The binder covers a mostly helical face of a DUF309 domain-containing protein from Nitratifractor. This surface combines a run of glutamates, patches of aromatic and aliphatic side chains, and many arginines and lysines. Every structure and every verdict on binding here is computed, not measured.

Target sequence: MPRENEDLDGALRAFCHCLSRGEFFEAHEVLEEAWHPLRRRNDPLASPVKGLINAAIAFEHLRRKRPKSRRVAAMAMEGYLKRIRREKRLDAAYELVESLRRSWEI

Starting binder sequence: MKKSEAENLTEEELKAYAAELIDEIEKQAAKDNVSPETARSFYIIYRALRKKGYIGSSNKEYRDAYLNIIPVMLALEDEYDLD

Structure prediction before any mutation:
């Protein structure tokens, strides 16, 4: 069975694809699957990848427009912002997330 | 519930537990008070169901419950894979 969900670069491409289509729940799922192995081995990228996952969660809450959606989205976005790390592999994801932050005014 | 326990459950057992947890999450979320224990249990059950292919990512009932546990899971930060 292919390990594309556990391959970080492949997961990042899928993440960006999902973000571009407004598929925020799916974006978080594909990246979370790649995150778990990073977390288990204490990979330095685990923290910023979790930040990207939190950003997708924030946008999903905003998309749903439920009571308290902005509050929950802000909590998740804080988790993204405190984990930002300059890393070339993450540049495309960061560009997309920052573009979406402007669109959703968060 | 523990991840090892969830891995040994049948599809029917997982769905039965999920149904109970979804009901409880709905009640607790209405009071803005989803407990960490309920959130962790649902997260574990949900991942087991997804990994085994018993539910798809677009299942509304499960997705809604998942999003209701998010505030608690964000507070737990490093405990998503609680095994």
């Amino acid at each position: 069975m292919p390990r594309e969900n556990e391959d970080l670069d492949g997961a990042l491409r899928a993440f960006c694809h999902c973000l571009s289509r407004g598929e925020f729940f799916e974006a978080h799922e594909v990246l979370e699957e790649a995150w778990h192995p990073l977390r288990r081995r204490n990979d330095p990228l685990a923290s910023p990848v979790k930040g990207l996952i939190n950003a997708a969660i924030a946008f999903e809450h905003l998309r749903r427009k439920r009571p308290k959606s902005r509050r929950v989205a802000a909590m998740a976005m804080e988790g993204y912002l405190k984990r930002i790390r300059r890393e070339k592999r993450l540049d495309a994801a960061y560009e997309l997330v920052e573009s979406l932050r402007r669109s959703w005014e968060i | 519930m523990k991840k090892s326990e969830a891995e040994n459950l049948t599809e029917e057992e997982l769905k039965a537990y999920a149904a109970e947890l979804i009901d409880e999450i709905e009640k607790q979320a209405a009071k803005d008070n989803v407990s960490p224990e309920t959130a962790r249990s649902f997260y574990i059950i949900y991942r087991a169901l997804r990994k085994k292919g018993y539910i798809g990512s677009s299942n509304k009932e499960y997705r809604d419950a998942y999003l209701n546990i998010i505030p608690v899971m964000l507070a737990l930060e490093d405990e998503y894979d609680l095994d």

The starting design, an 83-residue minibinder, is the first incumbent, meaning the best design so far. Its helix 3 faces the target's Glu29, Glu32 and His36, while helix 4 runs across the target's Phe25, Ile57, His61, Val72 and Met75. Each mutant is made from the incumbent and compared with it.

## Mutant 1: Y43M

Y43M leaves predicted affinity about the same, and the incumbent stays. In helix 3, Tyr43 hydrogen-bonds to the target's Glu32 and His36, whereas methionine finds no lasting partner. The binder's Arg47 leaves His36 for a salt bridge with Glu32, which may offset the loss.

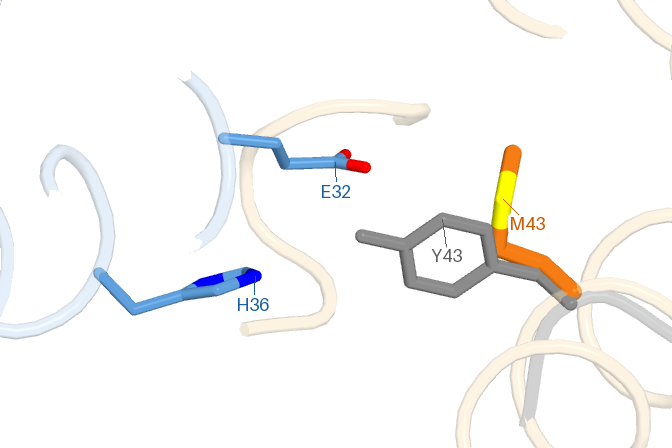
Y43M, with the old side chain in gray, the new one in orange, and the target's Glu32 and His36 in blue. Only one of the repeated predictions is pictured each time, with dashes for its possible hydrogen bonds; the text counts only contacts that most of the models share.

## Mutant 2: R47S+L74M

Predicted affinity decreases with R47S+L74M. Serine in helix 3 gives up the packing of Arg47 against the target's His36, and the binder's Tyr43 loses its hydrogen bond to that histidine. In helix 4, Met74 covers the target's Met75 and Ala76 as leucine does. The contacts point toward position 47, though the pair does not separate the two effects.

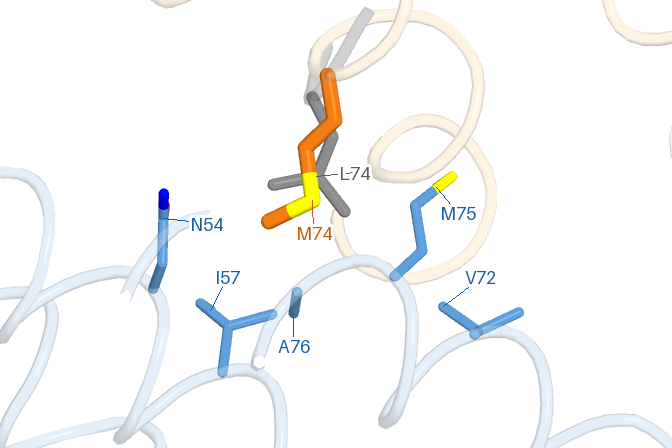
L74M among the target's Ile57, Val72, Met75 and Ala76.

## Mutant 3: Y66F+L67E

Y66F+L67E, both in helix 4, decreases predicted affinity. Phe66 keeps the ring packing on the target's Phe25 and His28 but lacks the hydroxyl that bonds to His28 and Glu32. Glu67 gains a salt bridge with the target's Arg64, yet loses leucine's contact with Phe25 and puts negative charge beside the target's Glu60. Either edit could be costly.

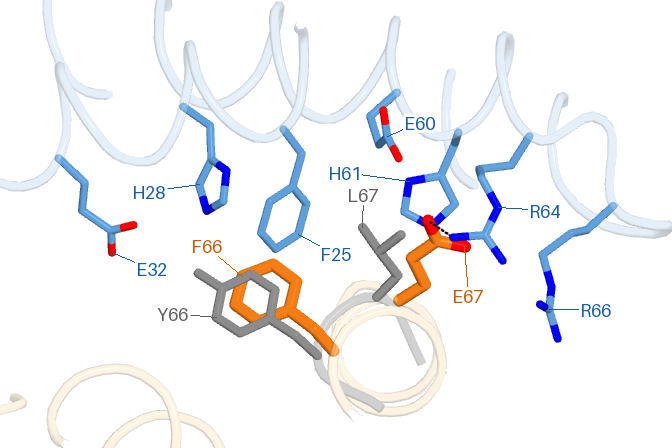
Y66F+L67E with the target's Phe25, His28, Glu32, Glu60, His61 and Arg64.

## Mutant 4: D64W

With D64W, predicted affinity decreases sharply. Asp64 in helix 4 forms a salt bridge with the target's Arg64, while tryptophan only grazes that arginine and nearby Arg66. A bulky neutral ring appears to be a poor substitute for a carboxylate at this basic patch.

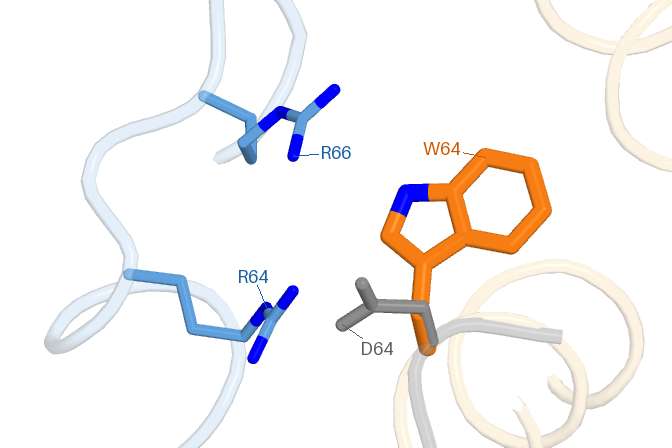
D64W beside the target's Arg64 and Arg66.

## Mutant 5: Y46L

Y46L brings a decrease in predicted affinity. From helix 3, Tyr46 rests against the target's Phe25 and hydrogen-bonds to its Glu29. Leucine keeps neither contact, probably because it is shorter and has no polar tip.

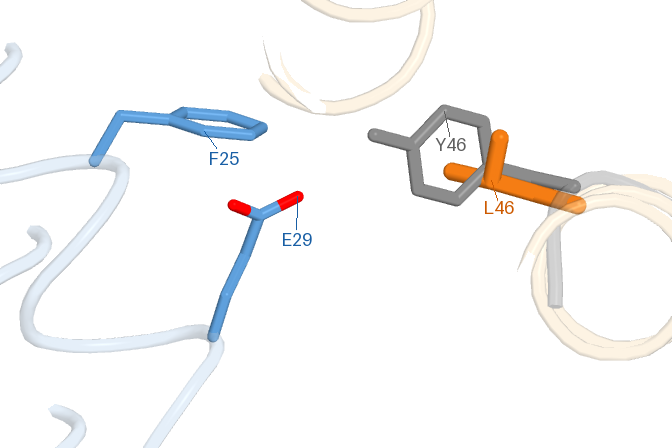
Y46L facing the target's Phe25 and Glu29.

## Mutant 6: R47A

Predicted affinity decreases for R47A. Alanine loses the contact that Arg47 makes with the target's His36, and no other contact changes. This suggests that the long arginine is useful, and that its removal contributes to the result of mutant 2.

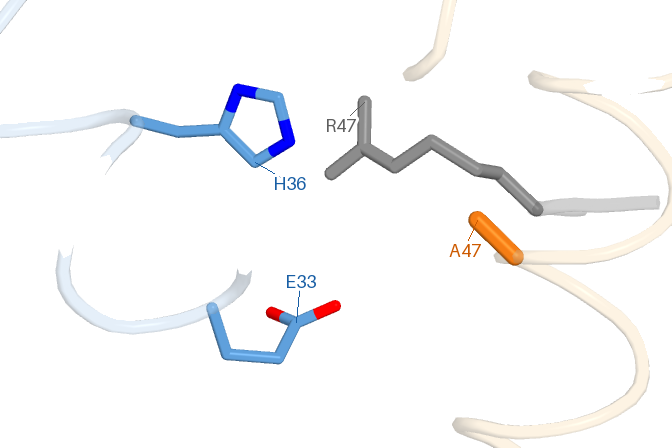
R47A near the target's Glu33 and His36.

## Mutant 7: Y46A+R63Y

The pair Y46A+R63Y decreases predicted affinity. Ala46 loses the target's Phe25 and Glu29. In helix 4, Tyr63 gives up a salt bridge to the target's Glu26 but hydrogen-bonds to the target's Glu60 and Arg63. Some packing farther along that helix also disappears. Given mutant 5, losing Tyr46 is a plausible cause, and the effect of Tyr63 alone is unknown.

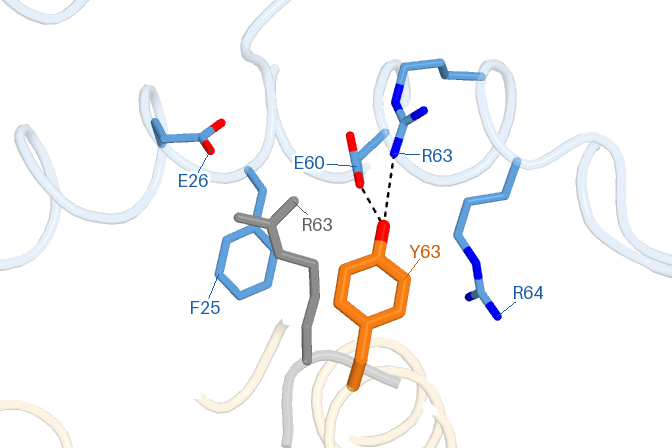
R63Y amid the target's Phe25, Glu26, Glu60, Arg63 and Arg64.

## Mutant 8: L67R+P71K

L67R+P71K produces a large decrease in predicted affinity. In the incumbent's helix 4, Leu67 nestles among the target's Phe25, Glu60, His61 and Arg64, and Pro71 touches the target's Val72. The mutant cannot be placed reliably, so its contacts are unknown. Two long cations may suit these packing sites poorly, especially with target arginines nearby.

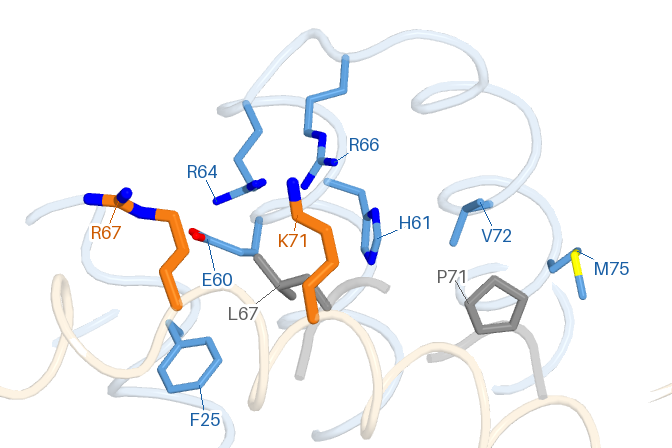
L67R+P71K laid onto the incumbent's pose, with the target's Phe25, Glu60, His61, Arg64 and Val72.

## Mutant 9: R63H+Y66W

Predicted affinity is essentially unchanged by R63H+Y66W, which is not kept. His63 still touches the target's Phe25, shedding both the salt bridge to Glu26 and a likely repulsion from the target's Arg63. Trp66 loses tyrosine's hydrogen bonds but extends its packing to the target's Ile57. Gains and losses may cancel.

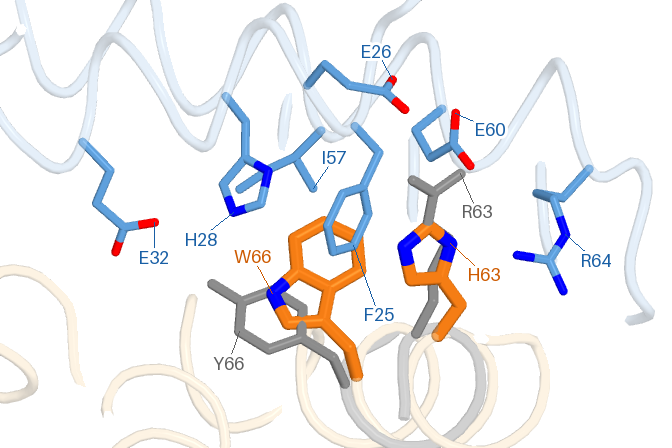
R63H+Y66W with the target's Phe25, Glu26, His28, Glu32 and Ile57.

## Mutant 10: Y43N

Y43N decreases predicted affinity. Like methionine, asparagine loses the target's Glu32 and His36, and the binder's Arg47 again turns to Glu32. The binder's Asp81 also stops packing against the target's Arg39. These contacts do not clearly explain why only methionine is tolerated, though asparagine's lower helix propensity may matter.

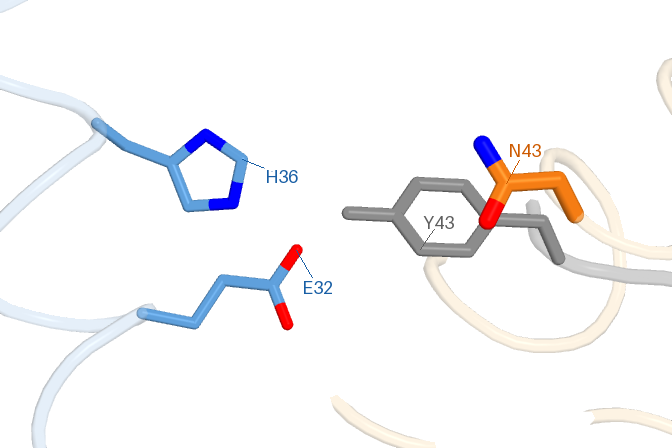
Y43N opposite the target's Glu32 and His36.

## Mutant 11: Y46I+P71R

Predicted affinity decreases steeply with Y46I+P71R. Ile46 makes neither of tyrosine's contacts, while Arg71 still lies against the target's Val72. The drop exceeds those of the other mutants lacking Tyr46, so the added positive charge near the target's Lys68 and Arg71 may carry its own cost.

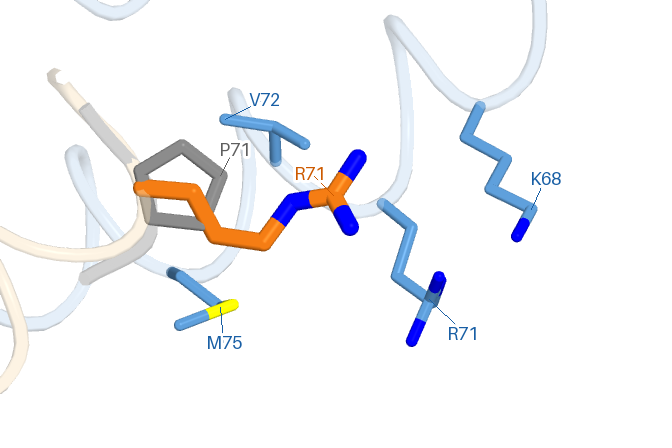
P71R beside the target's Lys68, Arg71, Val72 and Met75.

## Mutant 12: R63F+Y66A

R63F+Y66A greatly decreases predicted affinity. No dependable binding arrangement emerges, so only the old contacts offer clues. Phe63 cannot form a salt bridge with the target's Glu26, and Ala66 lacks the ring that covers the target's Phe25 and His28. Because mutant 9 tolerates losing that bridge, the missing ring is the likelier cause.

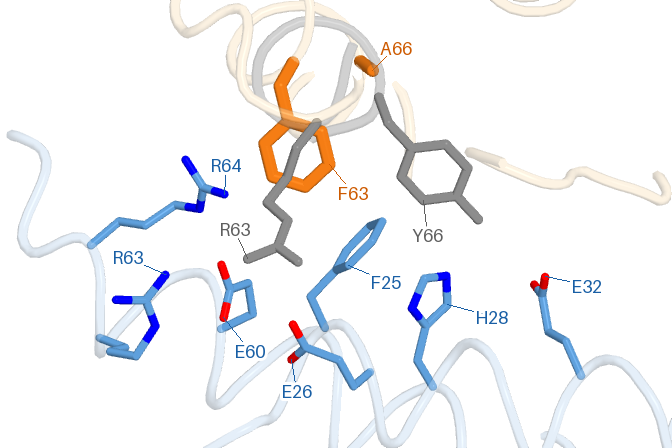
R63F+Y66A with the target's Phe25, Glu26, His28 and Glu32.

## Mutant 13: Y80E

Y80E increases predicted affinity, and this mutant becomes the incumbent. Tyr80, in the binder's C-terminal loop, leans on the target's Trp35 and Lys50, whereas glutamate merely brushes the target's Arg39. The binder's Tyr43 gains packing on the target's His36, but other packing is lost, so the contacts do not explain the gain. A more acidic tail may suit this basic region.

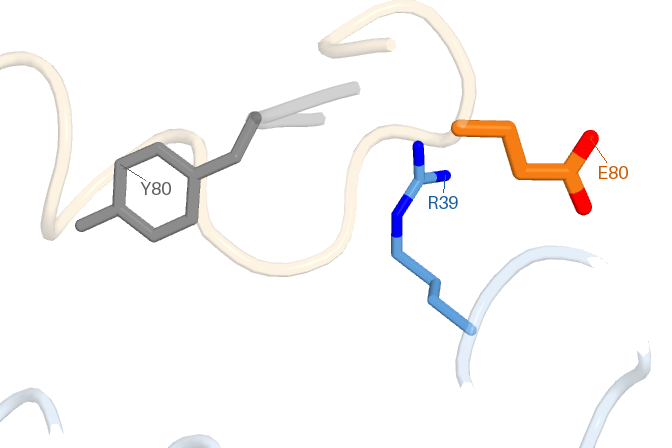
Y80E near the target's Arg39, with the old binder laid onto the new pose.

## Mutant 14: V72P+E77D

Predicted affinity increases with V72P+E77D, and both edits join Y80E in the incumbent. Binder position 72 makes no persistent target contact as either valine or proline. At the end of helix 4, Glu77 only skims the target's Lys50, Asn54 and Arg83 in the Y80E design. The shorter Asp77 packs against Lys50 and forms salt bridges with Lys50 and Arg83. Better placement of the charge is a likely explanation, although neither edit is tested alone.

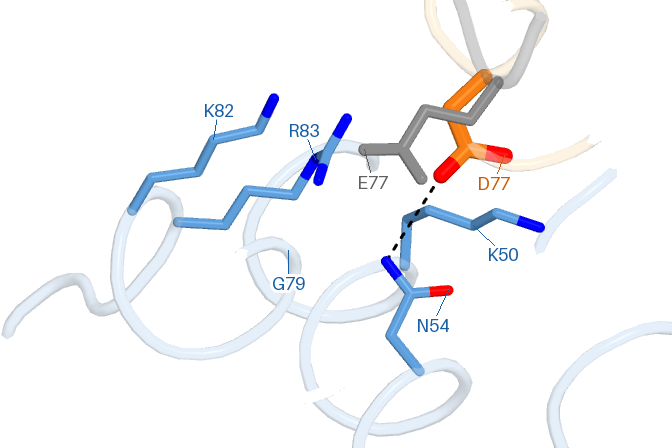
E77D among the target's Lys50, Asn54, Lys82 and Arg83.

## Mutant 15: A29T+P71Y

A29T+P71Y causes a large decrease in predicted affinity. Thr29 in helix 2 loses only a glancing contact with the target's Lys68. Tyr71 reaches the target's Asn54, Ile57, Val72 and Ala76, but the binder shifts. Its Asp32 loses a salt bridge to the target's Arg71, and its Ile70 leaves Ile57. The ring may be too large to replace proline without disturbing the fit.

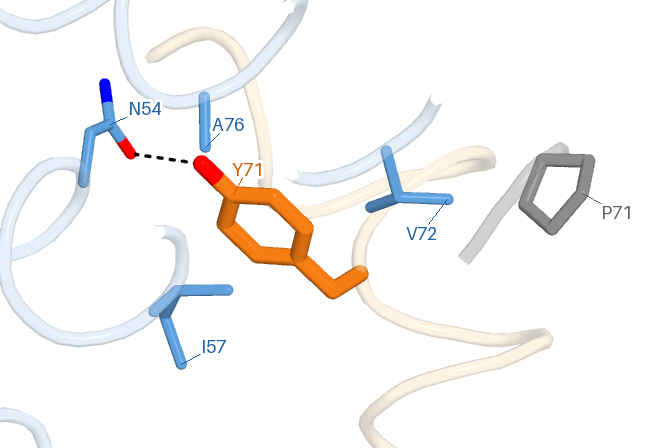
P71Y with the target's Asn54, Ile57, Val72 and Ala76, the old binder laid onto the new pose.

## Mutant 16: I70T

With I70T, predicted affinity increases, and the edit is carried forward. Thr70 in helix 4 preserves isoleucine's packing against the target's Ile57, His61 and Val72 and adds a hydrogen bond to His61. Both side chains are beta-branched, so threonine seems to supply a polar partner while keeping a similar fit.

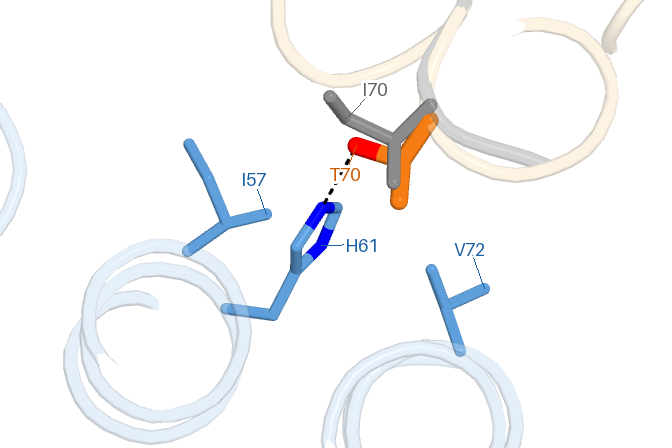
I70T against the target's Ile57, His61 and Val72.

## Mutant 17: L74P

L74P sharply decreases predicted affinity. Leucine's contacts with the target's Met75 and Ala76 vanish, the binder's Thr70 loses some packing, and its Asp78 loses a salt bridge to the target's Arg83. Proline lacks a backbone amide hydrogen and may distort this turn of helix 4.

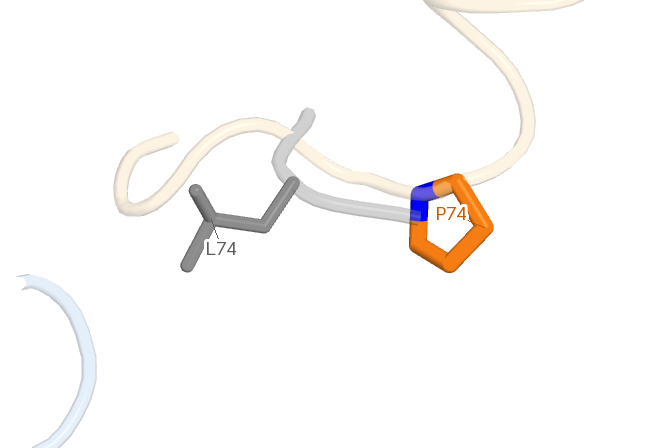
L74P, with the old binder laid onto the new pose and no target residue close enough to draw.

## The final design

The best design is mutant 16, which carries I70T+V72P+E77D+Y80E. Its predicted affinity is far above that of the start, and its interface is modelled with confidence.

Final binder sequence: MKKSEAENLTEEELKAYAAELIDEIEKQAAKDNVSPETARSFYIIYRALRKKGYIGSSNKEYRDAYLNITPPMLALDDEEDLD

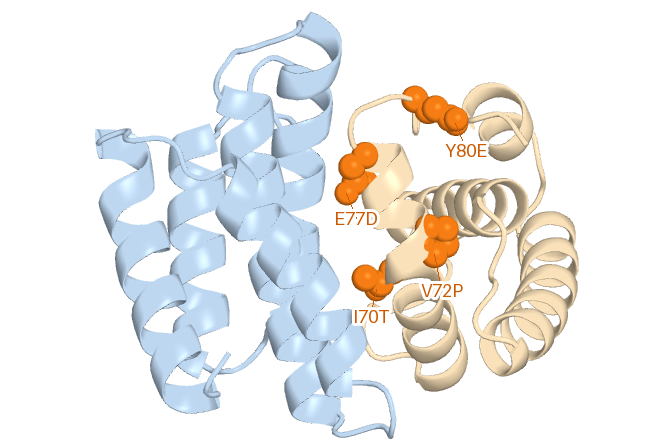
The final complex, with the target in pale blue, the binder in pale orange, and side chains that differ from the start as orange spheres.

## What this target wants from a binder

The predictions favor a closely packed helix 4. It presents an aromatic ring at position 66 to the target's Phe25 and His28, leucines at 67 and 74, a compact proline at 71, and a threonine at 70 that both packs against and bonds to the target's His61. On helix 3 they favor Tyr46 for its ring and hydroxyl, the long Arg47, and tyrosine or methionine over asparagine at 43.

They also favor acids facing the target's basic patches: Asp64 opposite the target's Arg64, Asp77 opposite its Lys50, and an acidic tail, including Glu80, near its Arg39 and Arg40.

The predictions argue against aliphatic residues at binder position 46, small ones at 47, tryptophan at 64 and proline at 74. Alanine at 66, charge at 67 and large side chains at 71 also look unfavorable, though that evidence comes only from paired edits.